Minibinder designs against a Fusibacter PTS EIIB type-3 domain-containing protein

The target was a PTS EIIB type-3 domain-containing protein from Fusibacter.

Target sequence: MVKVVLMLCTGGLSSQRFLKSVSDAAEEEGFKVQIDYGAVLYNPDSIQQYETLDYLFLYAPATEITKDALESTFLKINTIMISPQVRYIFASIKQISLDAKINCFVLEPETFAELAGKACFQIIK

Starting binder sequence: GIRELVERAEELLEEAEEYVDEDSEEYRELISLRKRFEASLNEVEKKGLMGEDVEDEEAKKDYAGLKLAFLDFIEEAQVLLDKVKAAN

Predicted structure:
């Protein structure tokens, strides 16, 4: 069963670089992984498309995330990571995550800036 | 500080807006980027983070994160501006 990890961010290049470092760490441990945009959560074909992966790493702008959006996904989210750029949303996302039994944490700025994907992946496992 | 980063990101966005063709894919990218920039700017203004050194420990963390957001916006705006200038 694929473990879906969603990163909430500003939606840009820095998030893709960071997720690449996490994905590379997972691959080094032998896991099948893919990175994609968060919109795939709302595509019913995604269940079959990603079912053979061990991890699916997604990124989405924090501005696209509401309680209703998180409750309408076709893929079950295991973990939400909140980038430092949007840490101000943590209280609200944490509440939604608790209700949905989703793990939720804020990335430390140093972890994000240093592309410390190995350390991040150990938290996710 | 963050004021200079906000001003730089906005300058780049404004310049890209001068060159962009409203029928182009770059126009859609610009609309998205402007929306995300405005969301972060609104947060900076709401929390009063624009003008003063921040002393509160939680506010320092929010401030550091928002500075990173505007660095991202500067990078993305520069890439977009280069694309739209190349199209002209």
């Amino acid at each position: 069963m694929v473990k879906v990890v969603l990163m909430l961010c500003t939606g840009g290049l820095s998030s893709q670089r960071f997720l690449k470092s996490v994905s590379d760490a997972a691959e080094e441990e032998g896991f099948k992984v893919q990175i994609d945009y968060g919109a795939v959560l709302y595509n019913p074909d995604s269940i079959q498309q990603y079912e053979t992966l061990d991890y699916l790493f997604l990124y989405a702008p924090a501005t696209e995330i509401t309680k209703d959006a998180l409750e309408s996904t076709f893929l079950k989210i295991n973990t939400i990571m909140i980038s430092p750029q949007v840490r101000y949303i943590f209280a609200s996302i944490k509440q939604i995550s608790l209700d949905a039994k989703i793990n939720c944490f804020v990335l430390e700025p140093e972890t994000f800036a240093e592309l410390a994907g190995k350390a991040c992946f150990q938290i996710i496992k | 500080g963050i004021r200079e980063l906000v001003e730089r990101a906005e300058e780049l966005l404004e310049e890209a807006e001068e060159y962009v063709d409203e029928d182009s894919e770059e126009y859609r990218e610009l609309i998205s980027l402007r929306k995300r920039f405005e969301a972060s700017l609104n947060e900076v203004e709401k929390k009063g983070l624009m003008g003063e050194d921040v002393e509160d420990e939680e506010a320092k963390k929010d401030y550091a994160g928002l500075k990173l957001a505007f660095l991202d916006f500067i990078e993305e705006a520069q890439v977009l501006l280069d694309k739209v200038k190349a199209a002209n």

All structures and outcomes here came from computational prediction, not from measurement.

The first round tried R36K on the binder's second helix, and predicted binding was about the same. Lysine kept arginine's hydrogen bond to the backbone of target T10 but lost its contact with target P61, which suggests that contact mattered little. The starting design remained the parent.

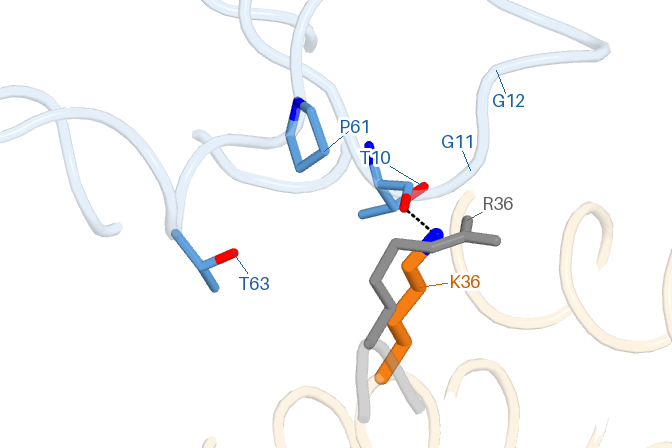
R36K near target T10, P61 and T63, with the old side chain gray, the new one orange and target residues blue. These views use one predicted model apiece and draw its polar contacts as dashes; the description keeps to bonds found in a majority of the models.

The E58L and A69E variant, both edits on the third helix, was predicted to bind far worse. E58 had formed a salt bridge with target R87, and A69 had rested against target Q85. The variant had no reliable pose, so neither edit could be singled out, and both were dropped.

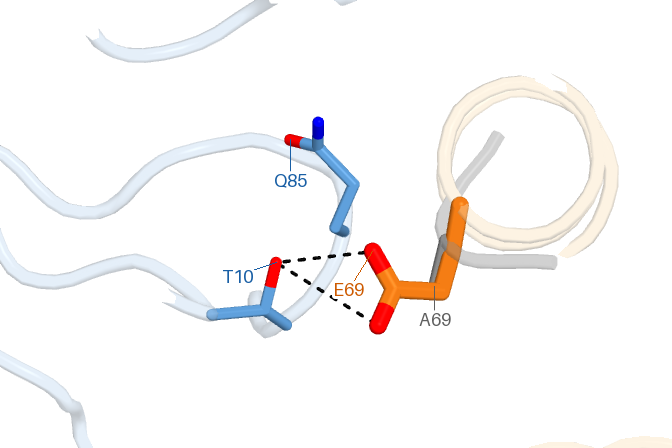
A69E with target T10 and Q85.

Next came E58I alone, with no predicted effect on binding. Isoleucine gave up the salt bridge to target R87 and found no stable contact. The bridge therefore seemed dispensable, perhaps because binder D62 also paired with R87. This cast suspicion on A69E in the previous round, although leucine itself was never tested alone. The parent was kept.

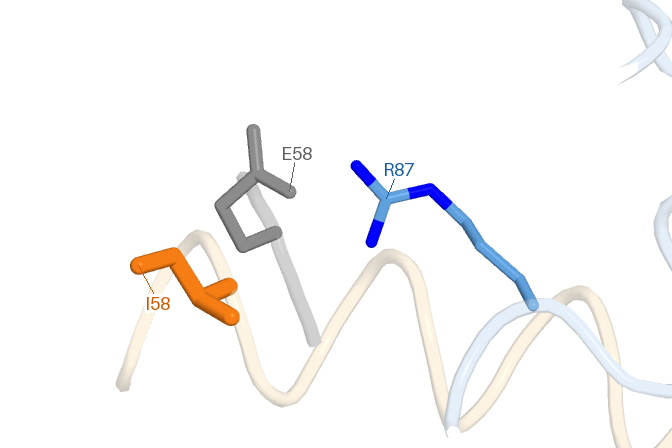
E58I with target R87.

The E43L and L66H mutant was expected to bind less tightly than the parent. Both positions lay against target Y88 before and after, while contacts elsewhere with target T10 and P61 were lost. A branched leucine or a more polar histidine may have fitted the ring poorly, but the effects could not be separated. Neither edit was kept.

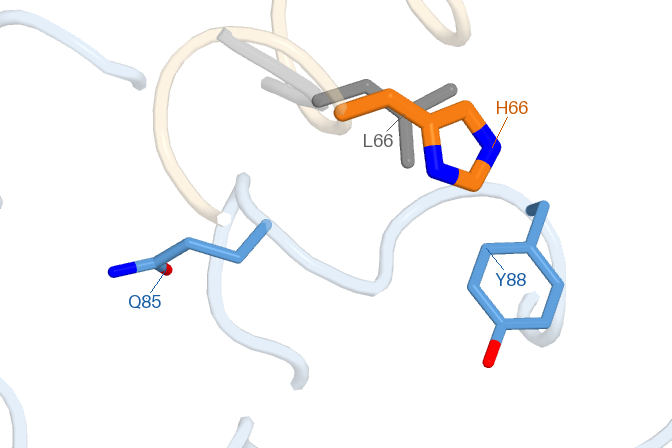
L66H with target Q85 and Y88.

With K61R, predicted binding was essentially unchanged. Arginine, like lysine, leaned on target R87 and put a positive charge beside it. The swap preserved both the contact and the likely repulsion, and it was not adopted.

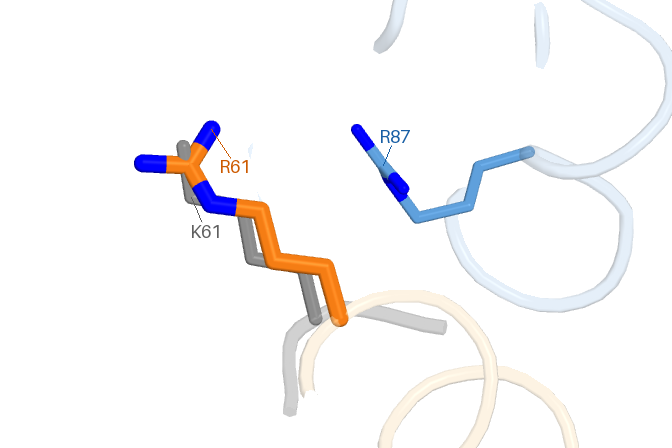
K61R with target R87.

G65I, on the third helix, was judged equivalent to the parent in modelled binding. Glycine had only grazed target P84 and Q85. Isoleucine packed against both, reached target P109, F112 and A113, and made a backbone hydrogen bond to Q85. However, binder E58 lost its salt bridge, D72 lost a hydrogen bond, and K47 came near the like charge of target R87. The gains and losses may have cancelled, and glycine stayed.

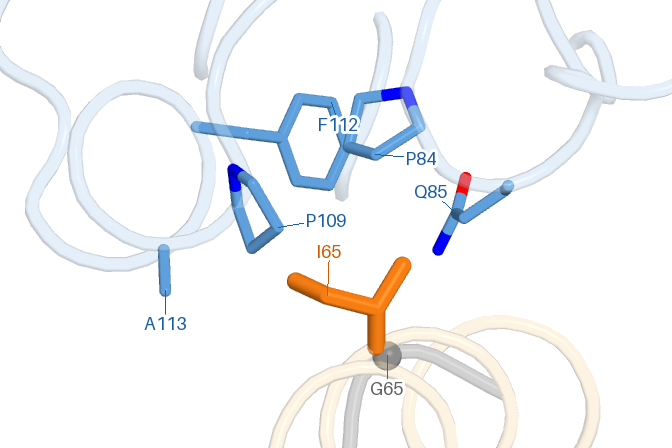
G65I with target P84, Q85, P109, F112 and A113, the old binder superimposed on the new pose.

For L66T with L68H, the prediction was a large drop in binding. The leucines had contacted target Y88 and Q85, respectively, and the variant could not be placed with confidence. Making both greasy side chains polar plausibly removed needed packing, though either edit might have been responsible. Both were discarded.

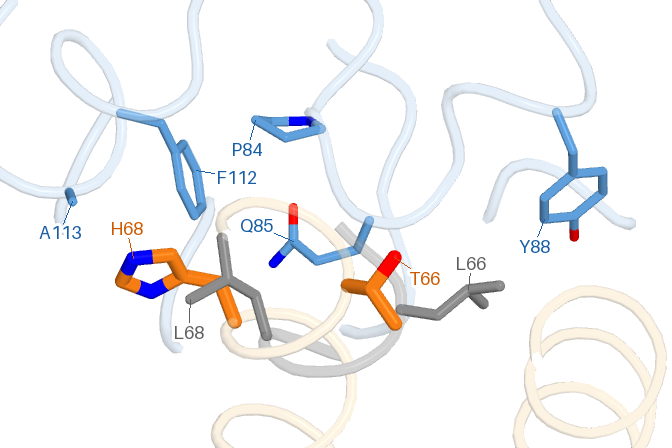
L68H and L66T with target P84, Q85, Y88, F112 and A113.

The E43A mutant, on the second helix, was expected to bind more tightly. Alanine still touched target Y88, binder D62 now reached that ring too, and binder L68 traded its packing on target Q85 for a backbone hydrogen bond. Some contacts with target T10 and L13 were lost. Removing a long, charged side chain probably let the binder settle better around the tyrosine. This variant became the parent.

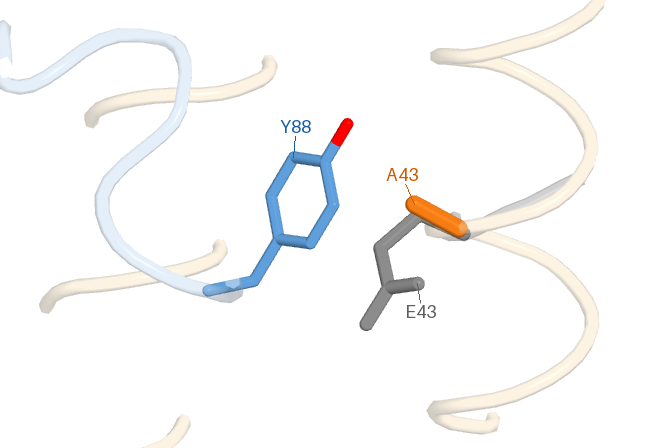
E43A with target Y88.

E76Y was predicted to weaken binding greatly. In the parent, this third-helix glutamate only brushed target G12 and L13, and with tyrosine no dependable pose emerged. The ring may have been too bulky there, but so light a contact did not explain the loss. E76 stayed.

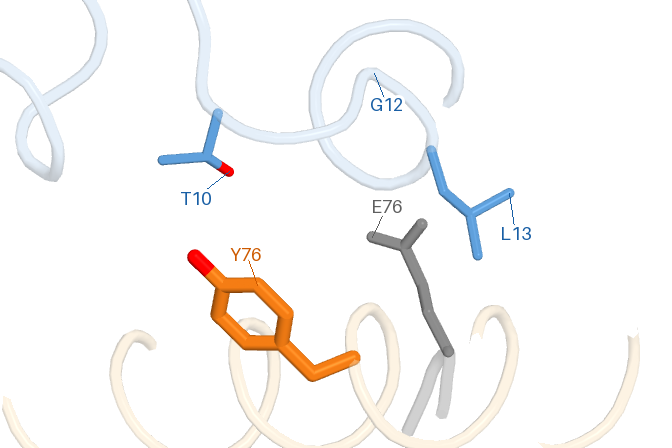
E76Y with target T10, G12 and L13.

A43L was judged far worse than the parent in modelled binding. Leucine still met target Y88, but binder D62 and L66 lost their hold on it, and binder L68 lost its hydrogen bond to target Q85. Since alanine had outperformed both glutamate and leucine, small size seemed to matter more here than hydrophobicity. Alanine was retained.

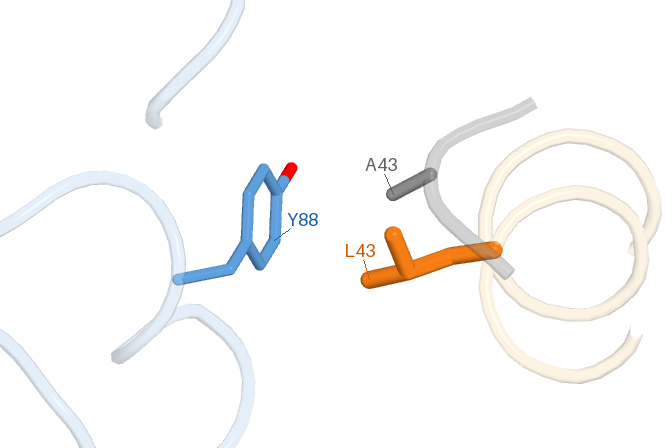
A43L with target Y88.

For K47R, on the second helix, the prediction was improved binding. Both side chains lay against target Y88, and no other contact changed. Arginine's flat, charged guanidinium group can stack well on an aromatic ring, which may account for the gain, though the contacts did not establish this. The edit was carried into the parent.

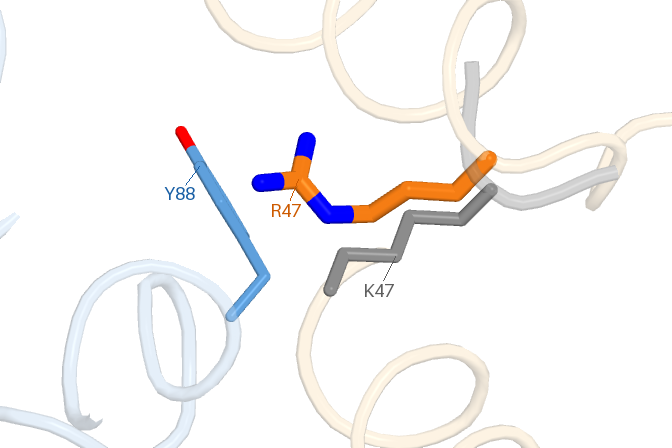
K47R with target Y88.

The A64V and D72G mutant, both edits on the third helix, was expected to bind more strongly. Valine reached target P109, where alanine had made no lasting contact. Glycine gave up aspartate's hydrogen bonds to target S14 and Q85. Meanwhile, binder L68 gained P109 but lost its hydrogen bond to Q85, and binder E76 settled against target G12. Better nonpolar packing could have helped, as could avoiding the cost of burying a carboxylate. Neither edit was isolated, and both entered the parent.

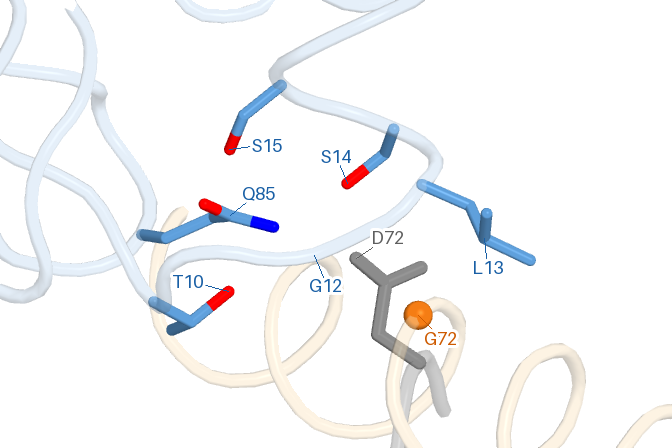
D72G with target T10, G12, L13, S14, S15 and Q85.

With E58R and V64L together, predicted binding was much weaker. Arginine lost glutamate's salt bridge and backbone hydrogen bond to target R87 and hardly reached it, while leucine lost valine's contact with target P109. Because E58I had been tolerated earlier, charge repulsion or a poor fit at position 64 seemed likelier causes than the missing bridge. Both edits were dropped.

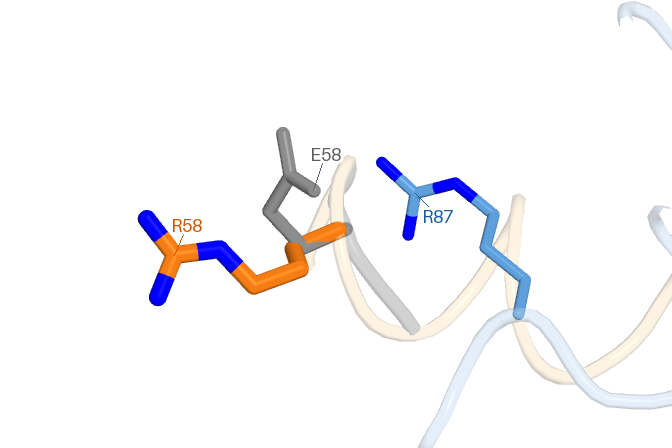
E58R with target R87.

E75I, toward the end of the third helix, was judged far worse in modelled binding. Glutamate had lain along target L13 and formed a salt bridge with target R17, and isoleucine did neither. The site appeared to need reach and negative charge, so E75 stayed.

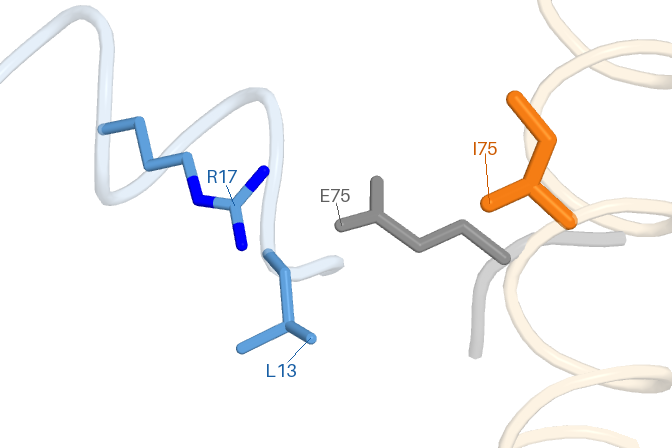
E75I with target L13 and R17.

For L68I, the prediction was no appreciable change in binding. Isoleucine kept leucine's contacts with target P84 and P109 and added target Q85 and F112. This largely nonpolar patch seemed to accept either isomer, without rewarding the wider contact. The parent kept leucine.

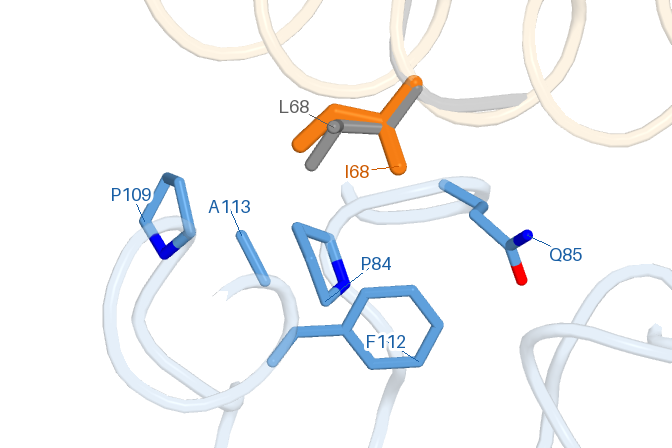
L68I with target P84, Q85, P109, F112 and A113.

The V79M mutant was expected to bind about as well as the parent. The longer methionine packed against target L13, which valine had scarcely reached. This contact at the edge of the interface was perhaps too exposed to count, and the edit was left out.

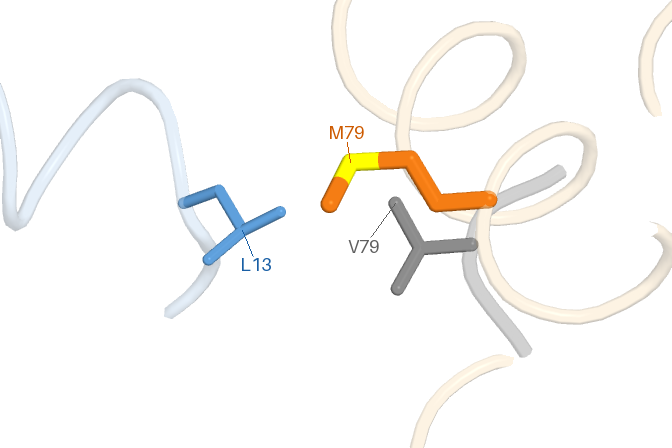
V79M with target L13.

E75T was predicted to weaken binding. Like isoleucine, threonine lost both the packing on target L13 and the salt bridge to target R17, though the penalty was smaller. A short polar side chain apparently could not replace the long acidic one, and glutamate was retained.

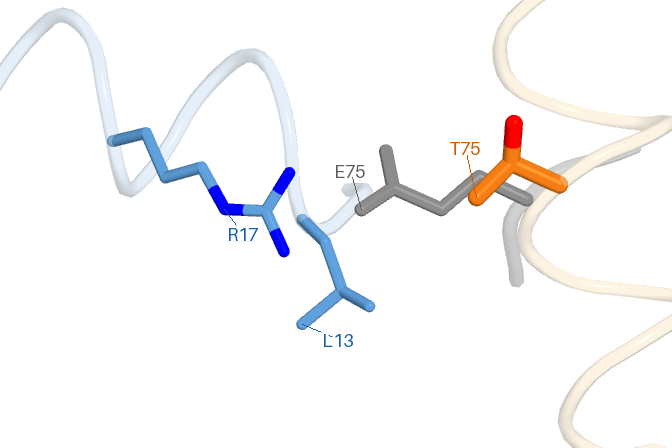
E75T with target L13 and R17.

The S40M and L68Y variant was judged far worse in modelled binding. S40, on the second helix, had only skimmed target T10, while L68 had sat against target P84 and P109. No trustworthy pose was found. Either larger side chain could have crowded the interface, and neither was kept.

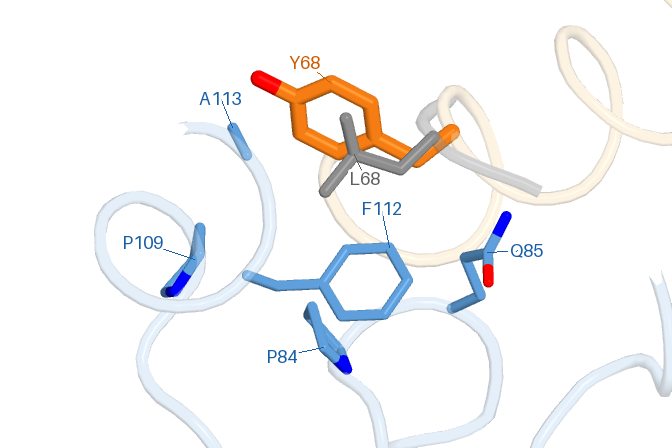
L68Y with target P84, Q85, P109, F112 and A113.

For S40K, the prediction was a large loss of binding, again without a reliable pose. Serine's faint contact with target T10 may have marked a space too tight for a long side chain. That would also fit the S40M result, without clearing L68Y. Serine stayed.

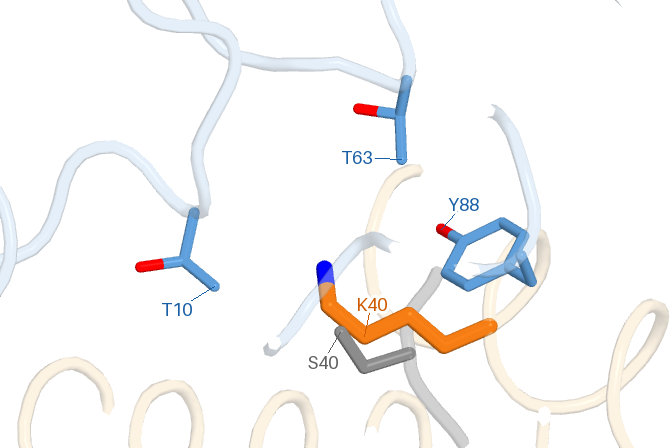
S40K with target T10, T63 and Y88.

The best design overall carried E43A, K47R, A64V and D72G. It was predicted to bind far better than the starting design, with a confidently modelled interface.

Final binder sequence: GIRELVERAEELLEEAEEYVDEDSEEYRELISLRKRFEASLNAVEKRGLMGEDVEDEEAKKDYVGLKLAFLGFIEEAQVLLDKVKAAN

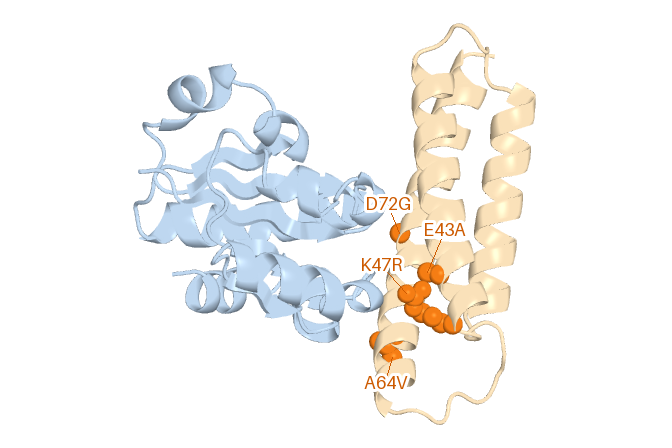
The final complex, with the target pale blue, the binder pale orange and side chains that differ from the start as orange spheres.

The predictions favored a binder that fitted closely around target Y88, with a small alanine at binder position 43, arginine at 47, and D62 and L66 alongside. They also favored a glutamate at 75, long enough to lie on target L13 and pair with target R17. Near target P84 and P109, medium-sized aliphatic side chains suited best: leucine or isoleucine at 68, and valine at 64, which was supported only together with glycine at 72. Binder E58 and D62 paired with target R87, although the bridge from 58 appeared optional, and either arginine or lysine at 36 could hydrogen-bond to the backbone of target T10.

The predictions argued against leucine at binder position 43, lysine at 40, tyrosine at 76 and short uncharged residues at 75. Polar residues at 66, histidine or tyrosine at 68, glutamate at 69, methionine at 40, arginine at 58 and leucine at 64 were also suspect, but each was tested only in a pair. Added contact at 65, 68 or 79 brought no predicted gain, so fit appeared to matter more than the amount of surface touched.